# Fitting a nanobody to a DUF6950 protein

The starting design is a 124-residue nanobody that sets all three binding loops against a DUF6950 domain-containing protein from Hyphomicrobiales.

Target: MLVTFLADLARRPFRWGECDCSLIIADWWRVNHGVDPAAHLRGTYADEPACEALLAREGGRRALVTRLATSVGALPTDTPSPGDFGVVSGGVVTEMPAIMTPDGKWAVKSRRGLIVFAPAEINASWRI

Starting nanobody: QVQLVESGGGLVQAGDSLRLACAASGITSSYYTMGWFRQAPGKEREYIARIYSIFGDTYYADSVKGRYTISRDNAKNTAYLQMNSLKPEDTANYYCAASLMLLRYFGEEDVDYWGQGTQVTVSS

Backbone model:
């Protein structure tokens, strides 16, 4: 499930308000639990300026992911395992939603594909 | 240091098949994209196929779809391009390319490492 999801994520088009860097966490939760914590967000923005406005109202990507995780009862963890999700920073990314890969790295969805790296910081993480 | 070494090019007749190989060394990530570009004389370089280092996911340009197959030997870090039903217009220098990202679309600006190229000539 994790491997298949990451493969699909790498090849899916990036689309604001449908499949973007933040909504992948909700997609992953839905695949595992059958509930979409971001259902209310889908289709409410369609470009980068609208997404930035939403993120500003939410207090940033970390705050948004935290609110979505809390809304579905996801358990915080300090010791994430493969398939767990969170918000990570390092290199060219700051506080980006991410999913831990089978080999313990973190995958972030970008406009051109999937970036997989070892982050400098795991800002927050939850069990899937 | 990362190196990509192509092999398998040559002269063939129209309708023949040919298999190119690209051996990668020095890549330390388990997550990268390998692919093939080609450049015919007097033409711009054309993206033709890519494969992920993991998951087995492939993509083909329309110009070669159905005739070319890209594959990978994980143990050897080698990508292969099987080219079938070759036509004279497939004559080109074929370049292996790699990116340290799992790319949906593999453009020249996304290439981190290039091979030196291998010539394929298809005579009528």
């Amino acid at each position: 499930m994790l491997v298949t999801f990451l493969a699909d994520l790498a090849r899916r088009p990036f689309r604001w308000g449908e499949c973007d860097c933040s909504l992948i966490i909700a997609d992953w939760w839905r695949v595992n639990h059958g509930v979409d914590p971001a259902a209310h967000l889908r289709g409410t923005y369609a470009d980068e300026p609208a997404c930035e406005a939403l993120l500003a109202r939410e207090g940033g990507r970390r705050a948004l992911v935290t609110r979505l995780a809390t809304s579905v009862g996801a358990l915080p963890t300090d010791t994430p395992s493969p398939g767990d999700f969170g918000v990570v920073s390092g290199g060219v990314v700051t506080e980006m939603p991410a999913i831990m890969t089978p080999d313990g790295k973190w995958a972030v969805k970008s406009r051109r594909g999937l970036i997989v790296f070892a982050p400098a910081e795991i800002n927050a993480s939850w069990r899937i | 240091q990362v190196q990509l070494v192509e092999s398998g090019g040559g002269l063939v007749q129209a309708g023949d098949s040919l298999r190119l190989a690209c051996a990668a060394s020095g890549i330390t990530s388990s997550y990268y994209t390998m692919g093939w570009f080609r450049q015919a004389p007097g033409k711009e370089r054309e993206y033709i196929a890519r494969i992920y280092s993991i998951f087995g996911d492939t993509y083909y340009a329309d110009s070669v779809k159905g005739r070319y197959t890209i594959s990978r030997d994980n143990a050897k870090n080698t990508a292969y391009l099987q080219m079938n039903s070759l036509k004279p217009e497939d004559t080109a220098n074929y370049y292996c390319a790699a990116s340290l990202m799992l790319l949906r679309y593999f453009g020249e600006e996304d290439v981190d490492y290039w091979g030196q190229g291998t010539q394929v000539t298809v005579s009528s």

Every structure and outcome here comes from a prediction model rather than a measurement, and real binding may differ. Numbering runs sequentially along each chain, not by an antibody scheme.

In CDR1, Tyr31 hydrogen-bonds to target Asp103 and leans on target Val116. CDR2 faces a helix: Phe55 covers target Val3, Leu6 and Ala7, Tyr52 hydrogen-bonds to the backbone of target Ala10, and Asp57 forms a salt bridge with target Arg11. In CDR3, Leu102 pairs backbones with target Leu114, Arg104 lies along target Arg11 to Pro13, and Met101 and Asp110 meet target Arg112.

Each mutant is compared with its parent, the best nanobody so far.

## Ser30Lys + Leu103Pro

Q: Assume Ser30Lys + Leu103Pro is introduced. Is binding predicted to drop?

A: Yes, it is predicted to drop. Ser30 only grazes target Lys105, as Leu103 does target Arg112 and Gly113, and the mutant cannot be placed reliably. Proline may distort the backbone pairing next door, but the lysine could share the blame.

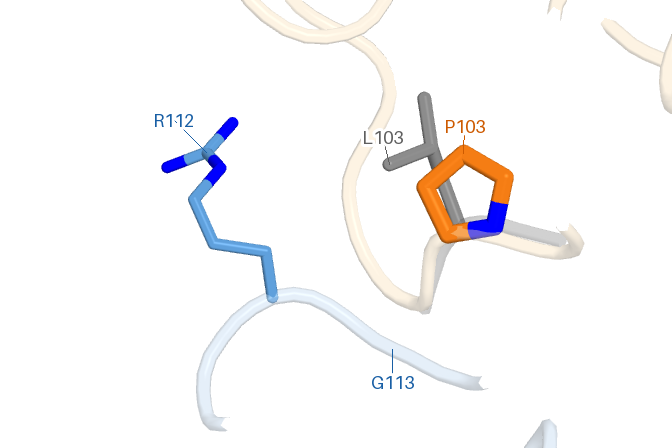
Leu103Pro near target Arg112 and Gly113, with the old side chain gray, the new one orange and target residues blue. The close-ups each come from a single predicted structure, whose polar contacts are dashed; a bond that most other predictions lack is treated as absent in the text.

## Tyr52Ser

Q: What's the binding verdict on Tyr52Ser?

A: Unfavorable: weaker predicted binding. Tyr52 rests on target Ala10 and hydrogen-bonds to its backbone. Serine keeps a hydroxyl but probably lacks the reach, though its position is uncertain.

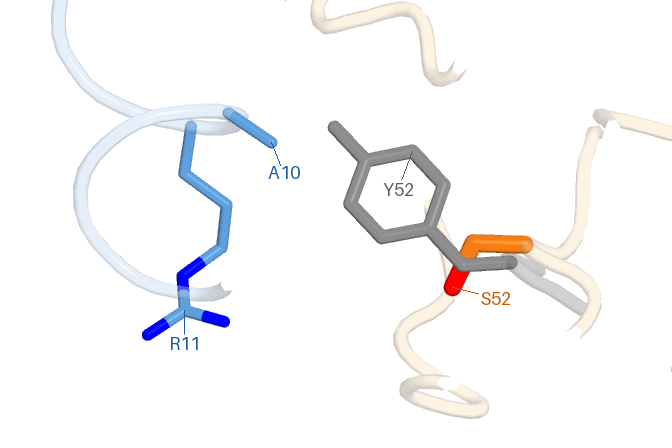
Tyr52Ser beside target Ala10 and Arg11.

## Phe55Lys + Arg104Phe

Q: What happens to affinity with Phe55Lys + Arg104Phe?

A: Predicted affinity falls, and no dependable complex emerges. Lysine brings charge to the nonpolar helix patch under Phe55, while phenylalanine cannot mimic an arginine side chain's hydrogen bonding near target Arg11. Either could hurt.

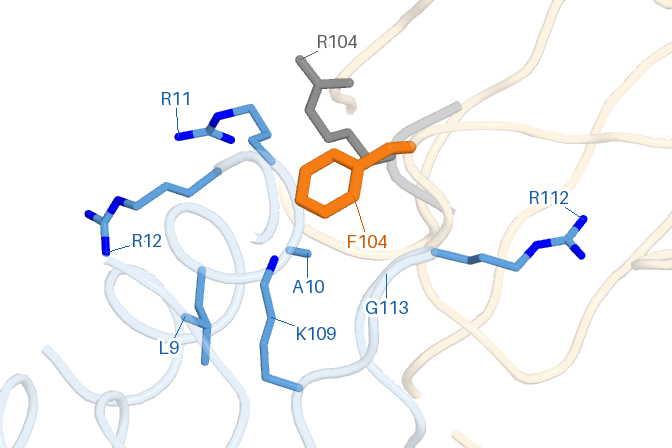
Arg104Phe near target Arg11, Arg12 and Arg112.

## Tyr31His + Leu103Ile

Q: What happens to binding in the Tyr31His + Leu103Ile mutant?

A: It likely goes down. The modelled arrangement is unclear, but histidine may be too short to span target Asp103 and Val116 as tyrosine does. The effect of isoleucine cannot be separated out.

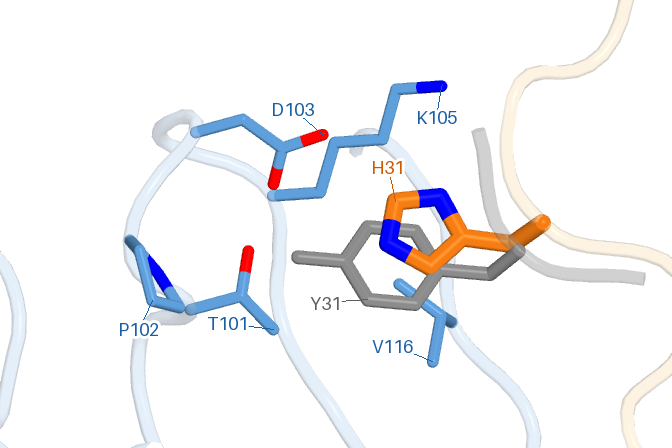
Tyr31His near target Asp103, Lys105 and Val116.

## Tyr31His + Arg50Ile

Q: Suppose the nanobody carries Tyr31His + Arg50Ile. Is binding predicted to drop?

A: Yes, a drop is predicted, with no clear docking. Arg50 only brushes target Arg11. Two losses with histidine cast suspicion on removing Tyr31, although neither tests it alone.

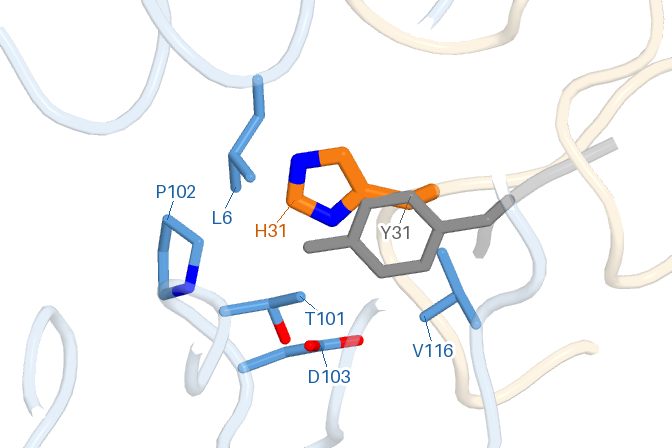
Tyr31His near target Thr101, Asp103 and Val116.

## Arg50Thr + Phe55Met

Q: What's the verdict on Arg50Thr + Phe55Met?

A: Unfavorable: binding is expected to weaken. The new contacts are uncertain. Methionine is nonpolar, but may cover target Val3, Leu6 and Ala7 less well than a flat ring. Losing Arg50 may also matter.

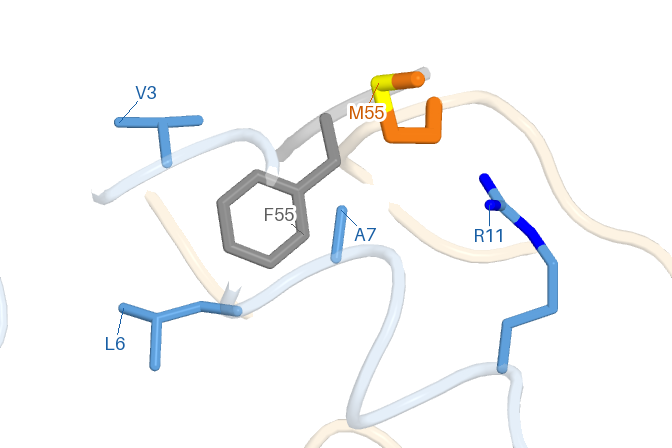
Phe55Met beside target Val3, Leu6, Ala7 and Arg11.

## Tyr52Thr

Q: What happens to affinity when Tyr52Thr is introduced?

A: Computed affinity falls, and the nanobody finds no convincing placement. Both small hydroxyl residues fare worse on their own, suggesting that tyrosine's ring is needed to reach and cover target Ala10.

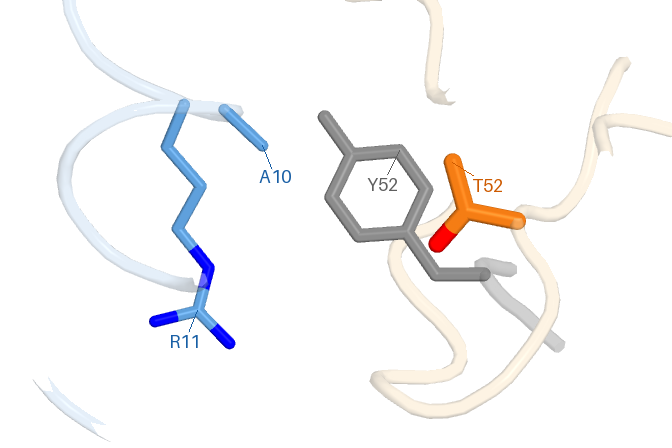
Tyr52Thr beside target Ala10 and Arg11.

## Tyr105Phe + Asp110Phe

Q: What happens to binding with Tyr105Phe + Asp110Phe?

A: It is expected to go down. Tyr105 has no lasting target contact, whereas Asp110 forms a salt bridge with target Arg112. Losing that charge pair is the likelier cause, though the mutant's geometry is unresolved.

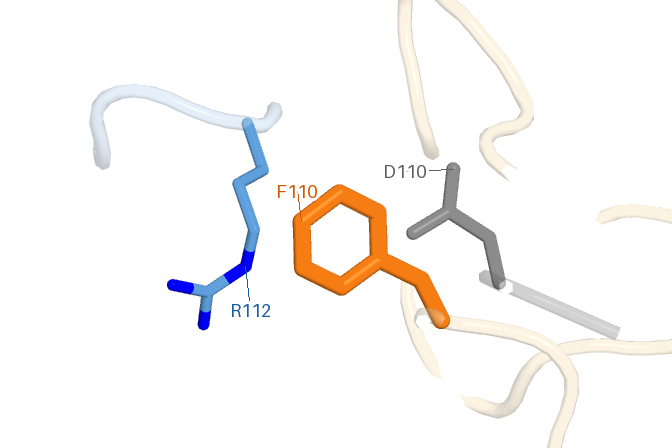
Asp110Phe beside target Arg112.

## Asp57Tyr + Met101Gly

Q: Assume Asp57Tyr + Met101Gly is introduced. Is binding predicted to drop?

A: Yes, it is predicted to drop, leaving no trustworthy structure. Tyrosine removes the charge paired with target Arg11. Glycine removes the side chain lying against target Arg112 and Ile115, and may loosen CDR3.

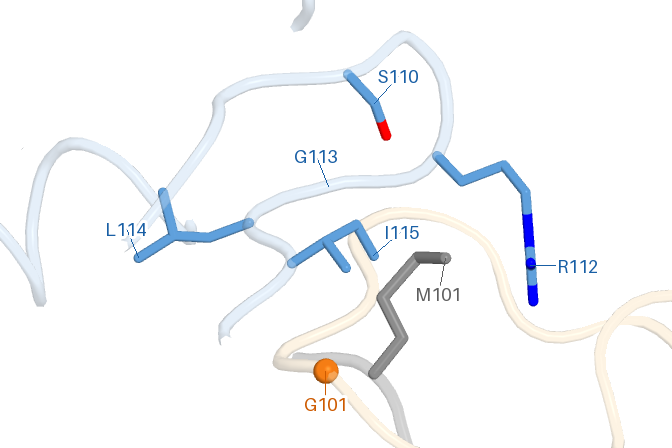
Met101Gly near target Arg112, Gly113 and Ile115.

## Tyr31Trp + Asp57Gln

Q: What's the binding verdict on Tyr31Trp + Asp57Gln?

A: Indifferent: no real change is predicted, so the parent stays. Trp31 keeps the hydrogen bond to target Asp103 and spreads onto target Thr101 and Pro102. Gln57 gives up the salt bridge, while nanobody Tyr59 meets target Arg11 and nanobody Met101 reaches target Leu114. Gains and losses may cancel.

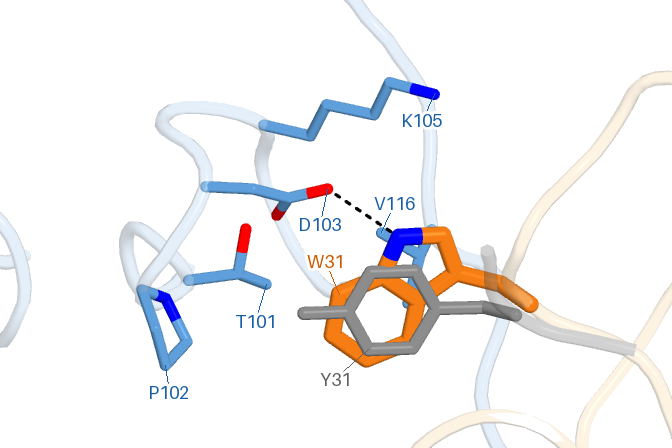
Tyr31Trp near target Thr101, Pro102, Asp103 and Val116.

## Tyr105Val

Q: What happens to affinity with Tyr105Val?

A: Predicted affinity holds about steady, and the mutation is not kept. Neither side chain touches the target consistently, which probably explains the tolerance.

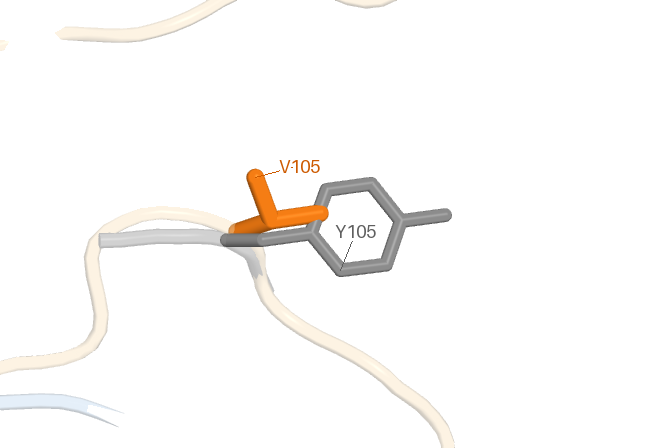
Tyr105Val, with no target residue close enough to draw.

## Phe55Tyr + Asp57Asn

Q: What happens to binding in the Phe55Tyr + Asp57Asn mutant?

A: It likely goes down, and the computed complex is unreliable. Tyrosine adds a hydroxyl at the nonpolar helix patch, and asparagine removes the charge facing target Arg11. This pair alone cannot tell us which matters.

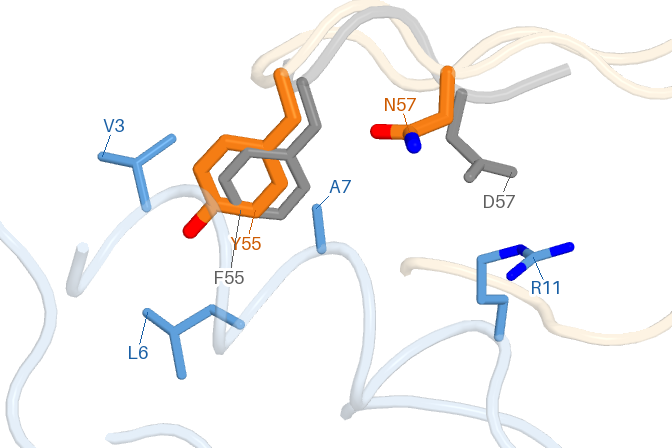
Phe55Tyr + Asp57Asn beside target Val3, Leu6, Ala7 and Arg11.

## Ile54Val + Arg104Val

Q: Suppose the nanobody carries Ile54Val + Arg104Val. Is binding predicted to drop?

A: No, it is predicted to rise sharply, and this mutant becomes the parent. Val104 still lies against target Arg11, Arg12 and Pro13, but trades a hydrogen bond to the Arg11 backbone for a backbone-to-backbone bond with target Arg112. A compact, neutral residue plausibly suits this arginine-rich surface better than another positive charge. Position 54 has no steady contact before or after, though it could contribute indirectly.

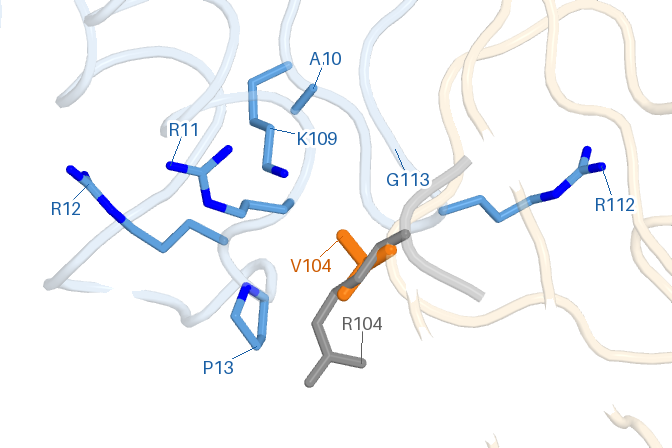
Arg104Val near target Arg11, Arg12, Pro13 and Arg112.

## Met101Val

Q: What's the verdict on Met101Val?

A: Favorable: stronger predicted binding, so Val101 joins the parent. Both side chains touch target Arg112, Gly113 and Ile115, so the contacts do not explain the gain. Perhaps the stiffer, beta-branched valine steadies an extended backbone.

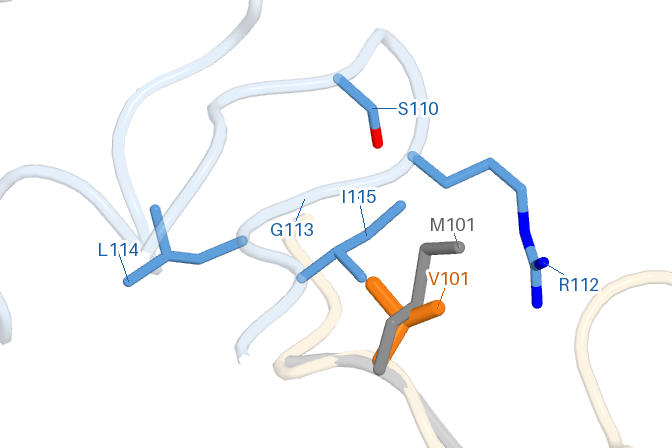
Met101Val near target Arg112, Gly113 and Ile115.

## Leu102Phe

Q: What happens to affinity when Leu102Phe is introduced?

A: Predicted affinity falls steeply. Phe102 retains leucine's contacts with target Ala10 and Leu114 and adds target Val116. However, the contacts of nanobody Tyr31 and Tyr52 shift, and Val104 loses its backbone bond to target Arg112. The larger ring may wedge the loop out of place, so touching more need not mean fitting better.

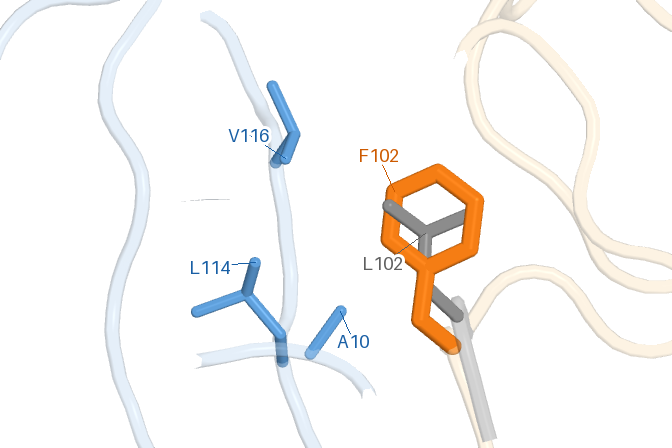
Leu102Phe beside target Ala10, Leu114 and Val116.

## Leu102Asp + Val104Glu

Q: What happens to binding with Leu102Asp + Val104Glu?

A: It is expected to plunge, and no credible docking remains. Acids might seem to suit the target's arginines, but both replace nonpolar contacts. Burying a charge against target Ala10 and Leu114, or beside target Pro13, is probably costly.

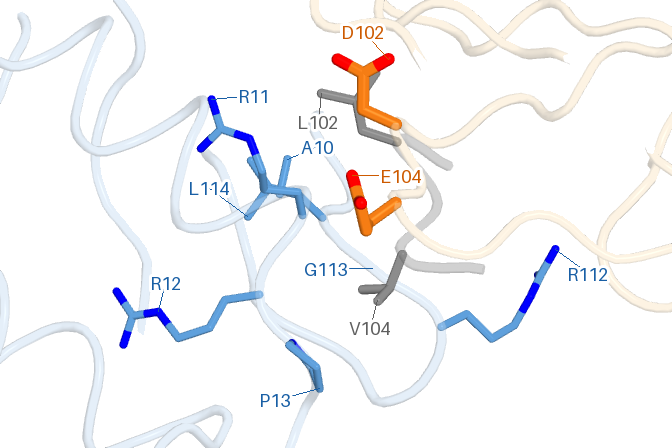
Leu102Asp + Val104Glu laid onto the parent's pose, near target Ala10, Arg11, Pro13 and Leu114.

## Phe55Val + Val104Ala

Q: Assume Phe55Val + Val104Ala is introduced. Is binding predicted to drop?

A: Yes, a large drop is predicted. Val55 reaches only target Val3. Ala104 keeps the backbone bond but loses touch with target Arg11, Arg12 and Pro13, and nanobody Tyr52 loses its bond to target Ala10. Together, the smaller residues seem to leave the interface underfilled.

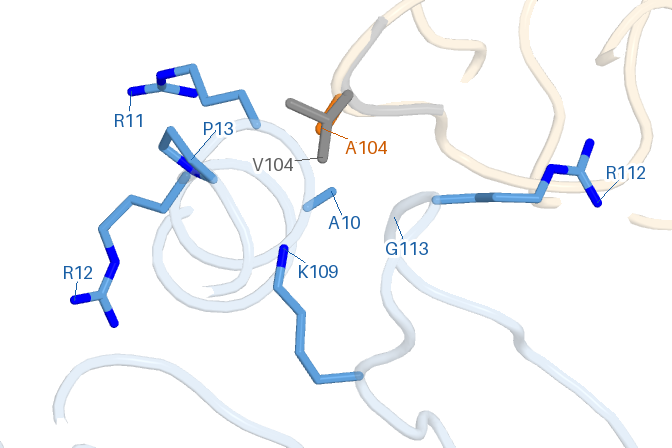
Val104Ala near target Arg11, Arg12, Pro13 and Arg112.

## Ser53Trp + Asp57Asn

Q: What's the binding verdict on Ser53Trp + Asp57Asn?

A: Favorable: stronger predicted binding, and both are kept. Position 53 makes no steady target contact either way, and Asn57 exchanges the salt bridge for a faint touch on target Ala7. The gain may be indirect: Tyr52 now rests on target Arg11 and hydrogen-bonds to its backbone, and Tyr31 reaches target Lys105. Neither mutation can be credited alone.

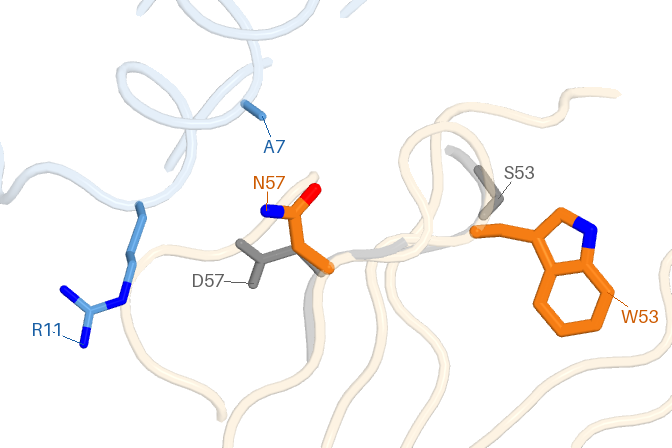
Ser53Trp + Asp57Asn with target Ala7 and Arg11.

## What this target wants

The best design carries Ser53Trp + Ile54Val + Asp57Asn + Met101Val + Arg104Val. It is predicted to bind far better than the start, with a confidently modelled interface.

Final nanobody: QVQLVESGGGLVQAGDSLRLACAASGITSSYYTMGWFRQAPGKEREYIARIYWVFGNTYYADSVKGRYTISRDNAKNTAYLQMNSLKPEDTANYYCAASLVLLVYFGEEDVDYWGQGTQVTVSS

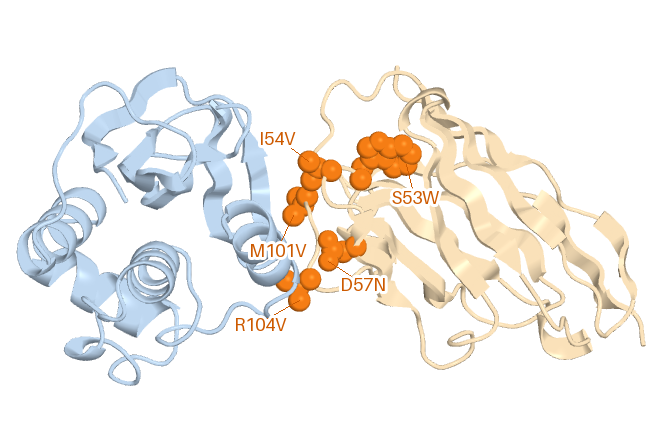
The whole final complex, with the target pale blue, the nanobody pale orange and the mutated side chains as orange spheres.

In CDR3, the predictions favor closely fitted nonpolar residues: Val101, Leu102 and Val104, the latter two pairing backbones with target Leu114 and Arg112. Asp110 supplies a salt bridge to target Arg112, while nanobody position 105 tolerates valine.

In the other loops they favor aromatics: Phe55 on the nonpolar helix patch, Tyr52 reaching the helix backbone, and a large hydrogen-bonding ring at position 31 facing target Asp103. The salt bridge from position 57 appears dispensable, at least alongside Trp53.

They argue against shortening Tyr52 or enlarging Leu102 to phenylalanine. Less directly, paired mutations warn against replacing Phe55 or Asp110, and against histidine at 31, glycine at 101, proline at 103, alanine at 104, or charge at 102 or 104. Despite its many arginines, this site is predicted to reward mainly a snug nonpolar fit and backbone hydrogen bonds.